Shaping a nanobody against anhydro-N-acetylmuramic acid kinase

This site on anhydro-N-acetylmuramic acid kinase from Eubacteriales posed a problem of mixed chemistry. Aromatic and aliphatic side chains lay near acidic ones, so a binder had to cover greasy surface while accommodating groups that prefer water. All structures and binding changes described here were computational predictions, not experimental observations.

Target sequence: MTKRLLIREITPDDVDALYRIYGDERVTRYIPGLQKDPEEERRLTKAYIESAYAFYGFGLWVVLERSTGRLIGRVGLTPRQMGDCCVLELGYVIDAGCWRQGYAAEACEAAIRYAREELDCGELNAFIRVGNTASIALAEKLGFRYFDRWEQDGFQFVWYVKDLCDTLYNME

Starting nanobody: QLQLVESGGGLVQAGGSLRLSCTASGSVIGQGWFRQGPGKEREFVAVIIIFINKTYYVDSVKGRFTISRDNAKNTLYLQMNSLKSEDTAVYYCAAEDLDDPYGLYWGKGTRVTVSS

Predicted starting complex, target first:
């Protein structure tokens, strides 16, 4: 998938490894955690597999370090409800023990490439909790540009957009 | 709860055509078709990914099947042309609800039988 990463569909067997990652408060400071009951999380994962992978062919994948086989996070493309419509959102999480090694950027670059090349999608969106300066810096590094503020479910987000259109090269 | 009602199945000779319909009772962000042949697992056939306005087909039906949608009637269609015996299956409509994105909703299915 990438130089250092394998990115693949989640299976119910991956759920236990996610609890190690989401058990770190640094990871969940700006994003929701998992279900308290791992069996409920496995049930939701099975439902997700049918609605994302089997139906759309894309979604929120798991990220493994190729050299060790260790699951270190997630990255992907998901629908984000915006009032009465949906947009395509880029999302990721990386194990806190693996931060500052460029893994998030590498994973996100692969997901962006998929959205451009396989989906022929014209834009991607990122919604980042206010105060999450690391994710904001990453979005800017990846070529997302600030678009607006967005309030949802009592939380304040900065809304970033990346234009994926190879619009009209040499069009007159 | 989102409801999906299929129709249009039937018996048809090889080379013939059928059009399946699936009406949704509420808003959806993706709507598509799966099928299950005798003694086989359910397999993906086609989808409209409404929120990015893209369609996708399994390779075995490309060029023969066309998925489309009438937004005013909230109805998905599958136009099946050049039917083959291996297309014999129960065809299920599936959808993802805008208001409940946890998993798919399913219709009860409509049977398509392609005779030689």
């Amino acid at each position: 998938m990438t130089k250092r990463l394998l990115i693949r569909e989640i299976t119910p067997d991956d759920v236990d490894a996610l609890y190690r990652i989401y058990g770190d408060e640094r990871v969940t400071r700006y994003i929701p955690g998992l279900q308290k009951d791992p069996e409920e999380e496995r049930r939701l994962t099975k439902a997700y597999i049918e609605s994302a992978y089997a139906f759309y062919g894309f979604g929120l994948w798991v990220v493994l370090e190729r050299s060790t086989g260790r699951l270190i996070g997630r990255v992907g493309l998901t629908p984000r409800q915006m009032g009465d419509c949906c947009v395509l959102e880029l999302g990721y999480v990386i194990d806190a023990g693996c931060w500052r090694q460029g893994y998030a950027a590498e994973a996100c670059e692969a997901a962006i490439r998929y959205a451009r090349e396989e989906l022929d999608c014209g834009e991607l969106n990122a919604f980042i909790r206010v105060g999450n300066t690391a994710s904001i810096a990453l979005a800017e590094k990846l070529g997302f540009r600030y678009f607006d503020r967005w309030e949802q479910d009592g939380f304040q987000f900065v809304w970033y957009v990346k234009d994926l259109c190879d619009t009209l090269y040499n069009m007159e | 709860q989102l409801q999906l009602v299929e129709s249009g199945g039937g018996l048809v000779q090889a080379g013939g055509s059928l059009r399946l319909s699936c009406t949704a009772s509420g808003s959806v962000i993706g709507q598509g078709w799966f099928r299950q042949g005798p003694g086989k697992e359910r397999e993906f056939v086609a989808v409209i990914i409404i929120f990015i306005n893209k369609t996708y087909y399994v390779d075995s039906v490309k060029g023969r099947f066309t998925i489309s949608r009438d937004n005013a009637k909230n109805t998905l269609y599958l136009q099946m042309n050049s039917l083959k015996s291996e297309d014999t299956a129960v065809y299920y409509c599936a959808a993802e609800d805008l208001d409940d994105p946890y998993g798919l909703y399913w219709g009860k299915g409509t049977r398509v039988t392609v005779s030689s």

Numbering is sequential along each chain, not by an antibody scheme. The target offered Phe55 and Tyr56 on a helix, a strand-and-loop patch from Pro79 to Leu88, and another helix bearing Glu118 and Leu119.

The first trial paired G30A in the binder's CDR1 loop with Y102L in CDR3, and was predicted to boost binding. Gly30 had only grazed target Phe55 and Tyr56, whereas Ala30 packed against both, plausibly filling a small gap. Neither residue at binder position 102 made a lasting contact, while binder Leu98 gained target Cys85. The credit could not be divided, and both swaps entered the running best.

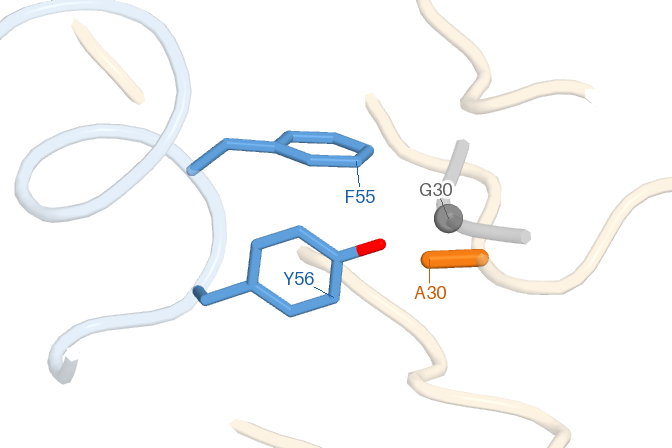
G30A beside target Phe55 and Tyr56, with the old side chain gray, the new one orange and target residues blue. Here and below, any dashes link polar atoms that lie close in one sampled model; the discussion ignores those that don't recur across predictions.

F51K, in CDR2, was predicted to diminish binding sharply. The binder's Phe51 had rested on target Pro79, Cys86, Val87 and Leu88; with lysine, the nanobody could not be placed reliably. A flexible, charged side chain probably made a poor cover for this nonpolar patch.

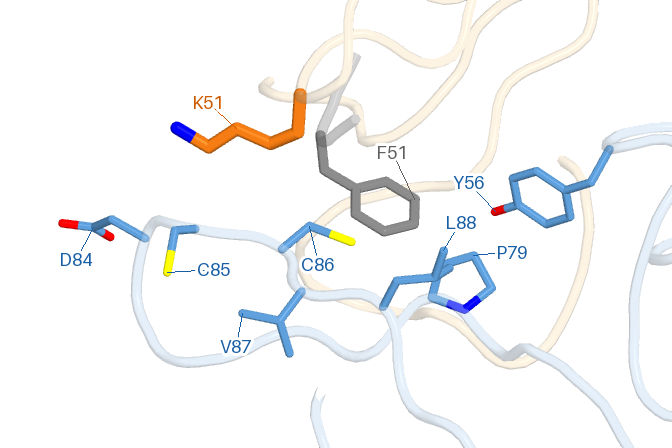
F51K with target Tyr56, Pro79 and Asp84 through Leu88.

Combining K54V in CDR2 with L104Y in CDR3 greatly diminished predicted binding. Binder Lys54 had hydrogen-bonded to the backbone of target Glu118 and leaned on Leu119; valine lost the bond and hardly reached the leucine. Binder Tyr104 kept leucine's contacts with target Ser51 and Phe55 and added Ala52 and Tyr56. The lost bond, the bulkier ring or both may have been responsible.

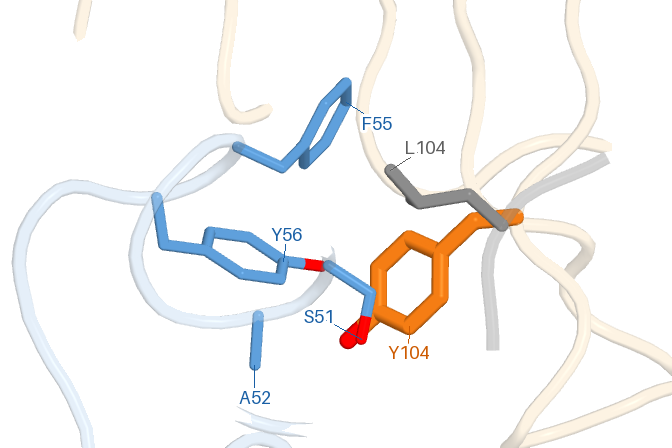
L104Y against target Ser51, Ala52, Phe55 and Tyr56.

With I29T, in CDR1, binding was predicted to diminish steeply. Threonine still met target Cys86, as isoleucine had, but binder Leu98 lost target Asp84 and Cys85. A smaller, more polar residue may have supported the neighboring packing less well.

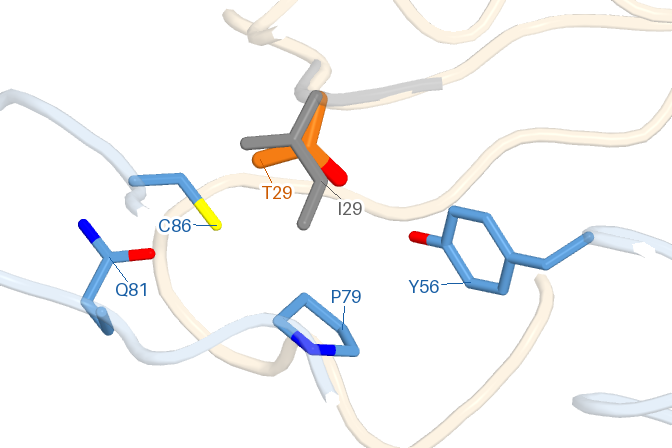
I29T near target Tyr56, Pro79, Gln81 and Cys86.

I29L, at the same position, was predicted to diminish binding greatly. Leucine touched target Pro79 as well as Cys86, and binder Leu102 reached target Leu44. However, binder Glu96 lost its hydrogen bond to target Tyr56, and Leu98 again let go of Asp84 and Cys85. Since leucine and isoleucine differ only in branching, shape seemed to matter beyond greasiness.

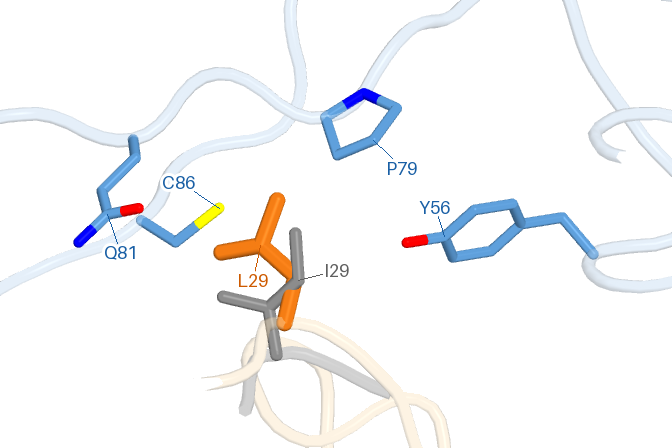
I29L among target Tyr56, Pro79, Gln81 and Cys86.

The sixth trial joined I29W to G32F, at the base of CDR1, and predicted binding diminished drastically. Binder Ile29 had sat against target Cys86, and Gly32 had just brushed target Phe55. Afterward, no trustworthy binding arrangement emerged. Crowding by either large ring was a likely cause.

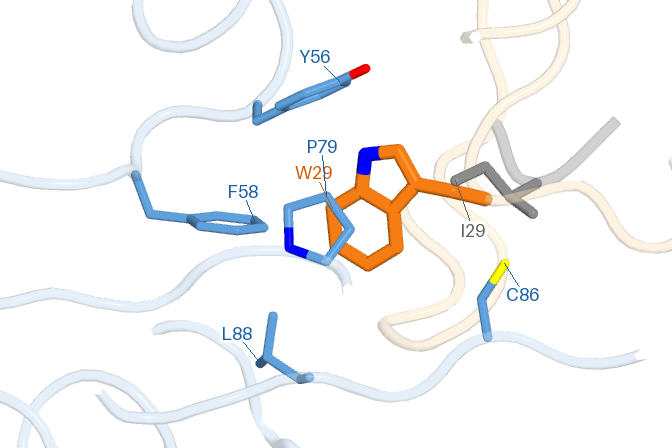
I29W with target Tyr56, Phe58, Pro79, Cys86 and Leu88.

K54R was predicted to boost binding and joined the running best. Like lysine, the binder's arginine hydrogen-bonded to the backbone of target Glu118 and lay against Leu119. Both offer a long stalk ending in hydrogen-bond donors, well suited to a backbone carbonyl, but the unchanged contacts did not explain the gain.

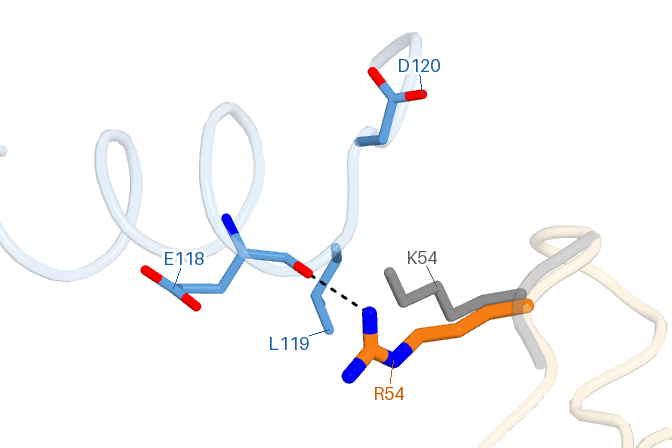
K54R beside target Glu118, Leu119 and Asp120.

The CDR1 swap Q31M diminished predicted binding. Glutamine and methionine both only skimmed target Phe55, so the greasier side chain bought no new packing. The contacts left the loss unexplained.

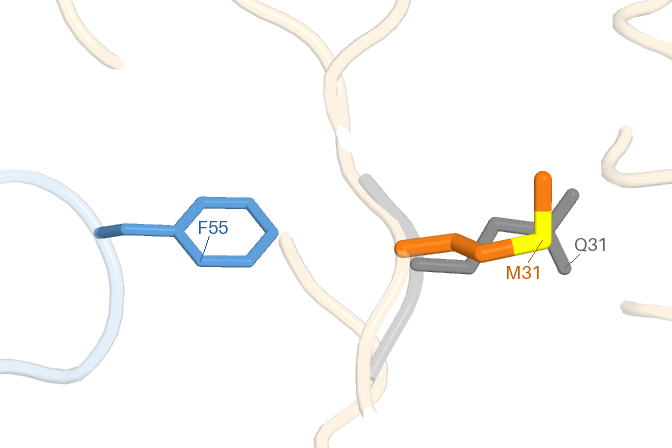
Q31M next to target Phe55.

Together, I29V and the CDR3 swap D99E were predicted to diminish binding. In the running best, Ile29 touched target Pro79 and Cys86; valine, one carbon shorter, kept only Cys86. Either acid at binder position 99 scarcely met target Gln81, which binder Leu98 now contacted. Reduced packing at position 29 was a plausible cause, though it was not isolated.

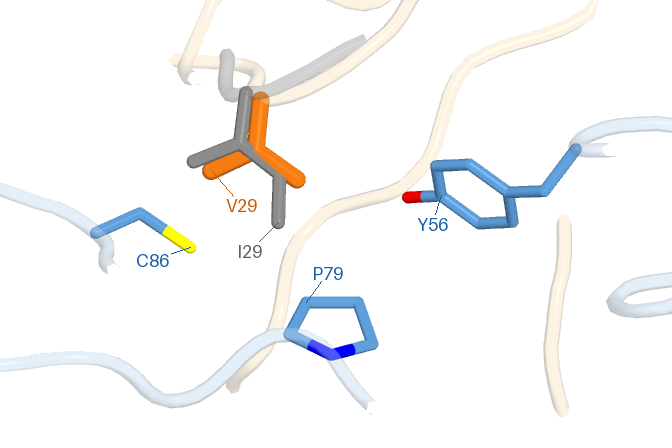
I29V near target Tyr56, Pro79 and Cys86.

V47G, at the start of CDR2, was predicted to diminish binding severely. Binder Val47 had pressed on target Phe55, and glycine held no consistent contact. Packing on target Phe58 also passed from binder Ile52 to Ile49. Removing the side chain probably uncovered part of Phe55 and may have loosened the binder's strand.

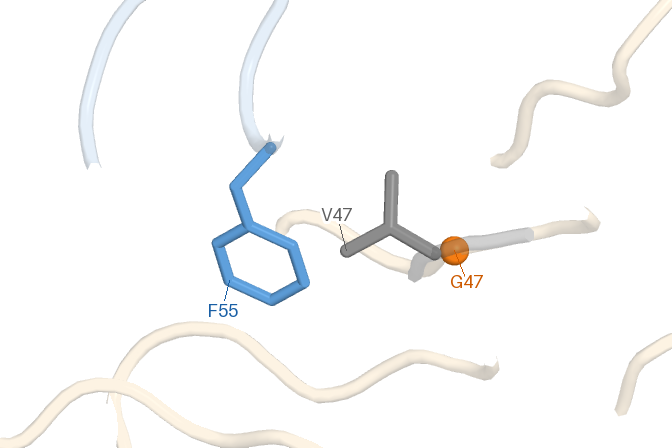
V47G beside target Phe55.

E96A, in CDR3, was predicted to boost binding and was carried forward. Binder Glu96 had hydrogen-bonded to and packed against target Tyr56, whereas alanine only grazed Phe55 and Tyr56. Elsewhere, binder Phe34, Ala94 and Leu98 gained target Glu50, Phe55 and Gln81, respectively, while binder Ile29 lost Pro79 and Ile52 lost Phe58. Perhaps the hydrogen bond had never repaid the cost of stripping water from a carboxylate beside aromatic rings.

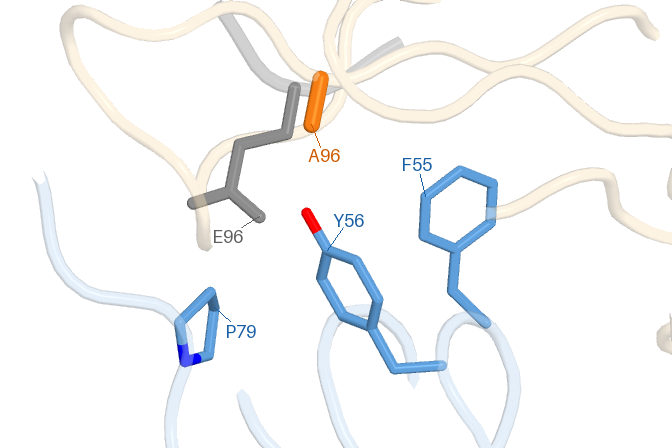
E96A with target Phe55, Tyr56 and Pro79.

After G32I, predicted binding was greatly diminished. Isoleucine packed on target Phe55, which glycine had hardly reached, and binder Asp99 gained a hydrogen bond to target Gln81. But the binder's framework lost contacts: Phe34 with target Glu50 and Phe55, and Phe44 with target Ala54. The added bulk seemed to wedge the helix away from those rings.

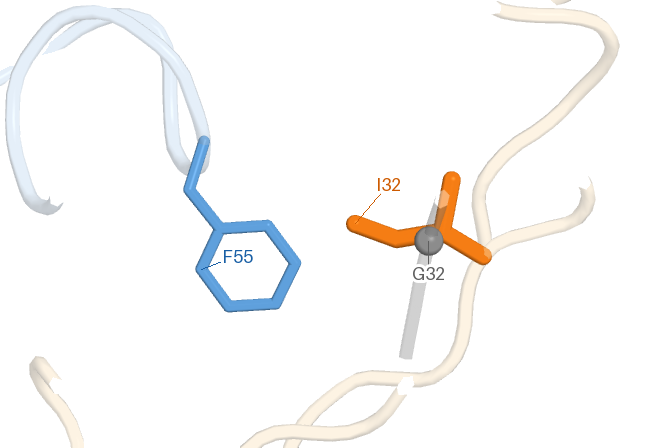
G32I against target Phe55.

L104F was predicted to diminish binding. Like tyrosine earlier, phenylalanine extended the contacts from target Ser51 and Phe55 to Ala52 and Tyr56. Meanwhile, binder Ala30 lost target Tyr56, and target Glu50 lost both its packing with binder Phe34 and its salt bridge with binder Arg42. A ring here apparently gained local contact at the expense of the wider fit.

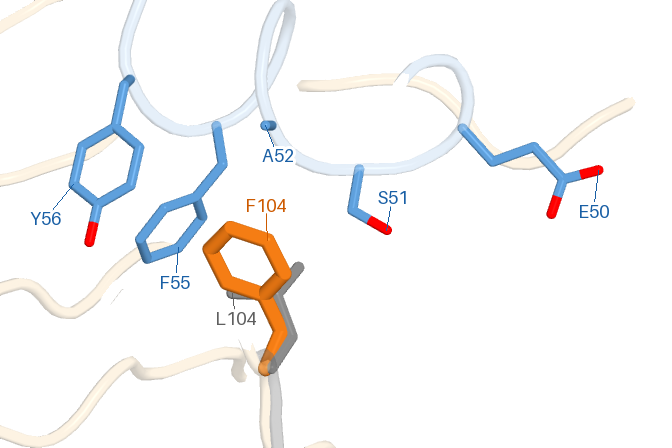
L104F alongside target Glu50, Ser51, Ala52, Phe55 and Tyr56.

The reversal R54K left predicted binding essentially unchanged, and the running best kept arginine. Lysine made the same hydrogen bond to the target's Glu118 backbone and the same contact with Leu119. Arginine's earlier advantage was therefore not evident in this background, which now included Ala96.

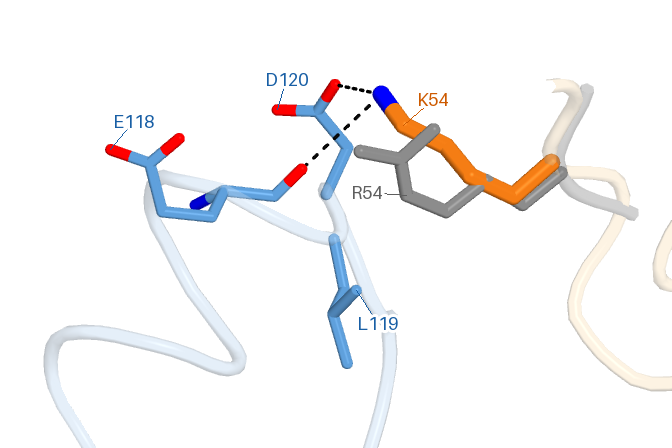
R54K near target Glu118, Leu119 and Asp120.

Pairing I49R with F51K in CDR2 was predicted to diminish binding heavily. Binder Ile49 had covered target Tyr56, and Phe51 the patch around target Cys86; the variant had no dependable placement. Both swaps put charge where nonpolar packing had been, but F51K alone had done similar damage, so the arginine's share was unknown.

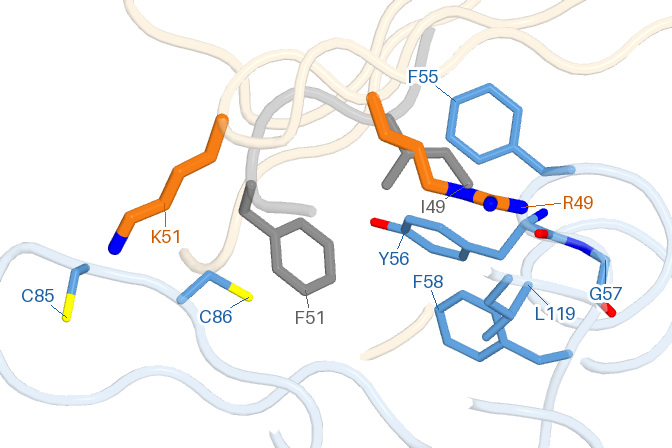
I49R and F51K laid onto the earlier design's pose, near target Phe55, Tyr56, Phe58, Cys86 and Leu119.

The overall best design carried G30A, K54R, E96A and Y102L, which together were predicted to boost binding greatly over the start. Its interface was modelled with confidence, and there binder Leu102 packed on target Tyr48, Ala52, Tyr56 and Pro79 and made a backbone hydrogen bond to Ser51.

Final nanobody: QLQLVESGGGLVQAGGSLRLSCTASGSVIAQGWFRQGPGKEREFVAVIIIFINRTYYVDSVKGRFTISRDNAKNTLYLQMNSLKSEDTAVYYCAAADLDDPLGLYWGKGTRVTVSS

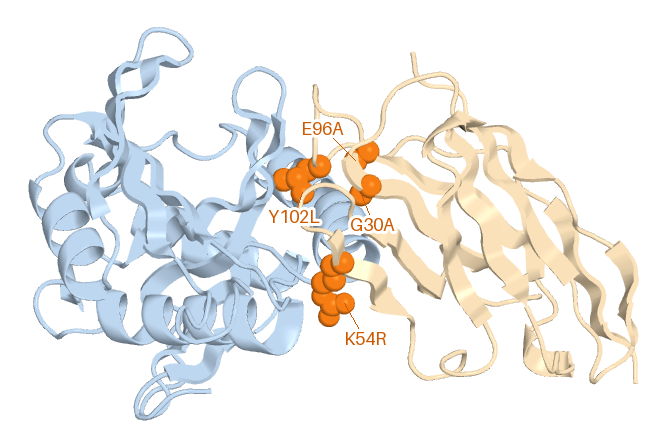
The whole final complex, with the target pale blue, the binder pale orange and side chains that differ from the start as orange spheres.

The predictions favored a close-fitting nonpolar cradle for target Phe55 and Tyr56, built from binder Ala30, Phe34, Phe44, Val47, Ile49, Ala94, Leu102 and Leu104. Around those rings, the binder fared better with glycine than isoleucine at 32, alanine than glutamate at 96, and leucine than an aromatic at 104. The target patch around Cys86 was best served by binder Phe51 and Ile29, with Leu98 alongside. At the polar margins, the favored designs used arginine or lysine at binder position 54 to reach the target's Glu118 backbone, and the best paired binder Arg42 with target Glu50. The predictions argued against charging position 51, reshaping Ile29, stripping Val47, or adding bulk that won local contacts while displacing its neighbors.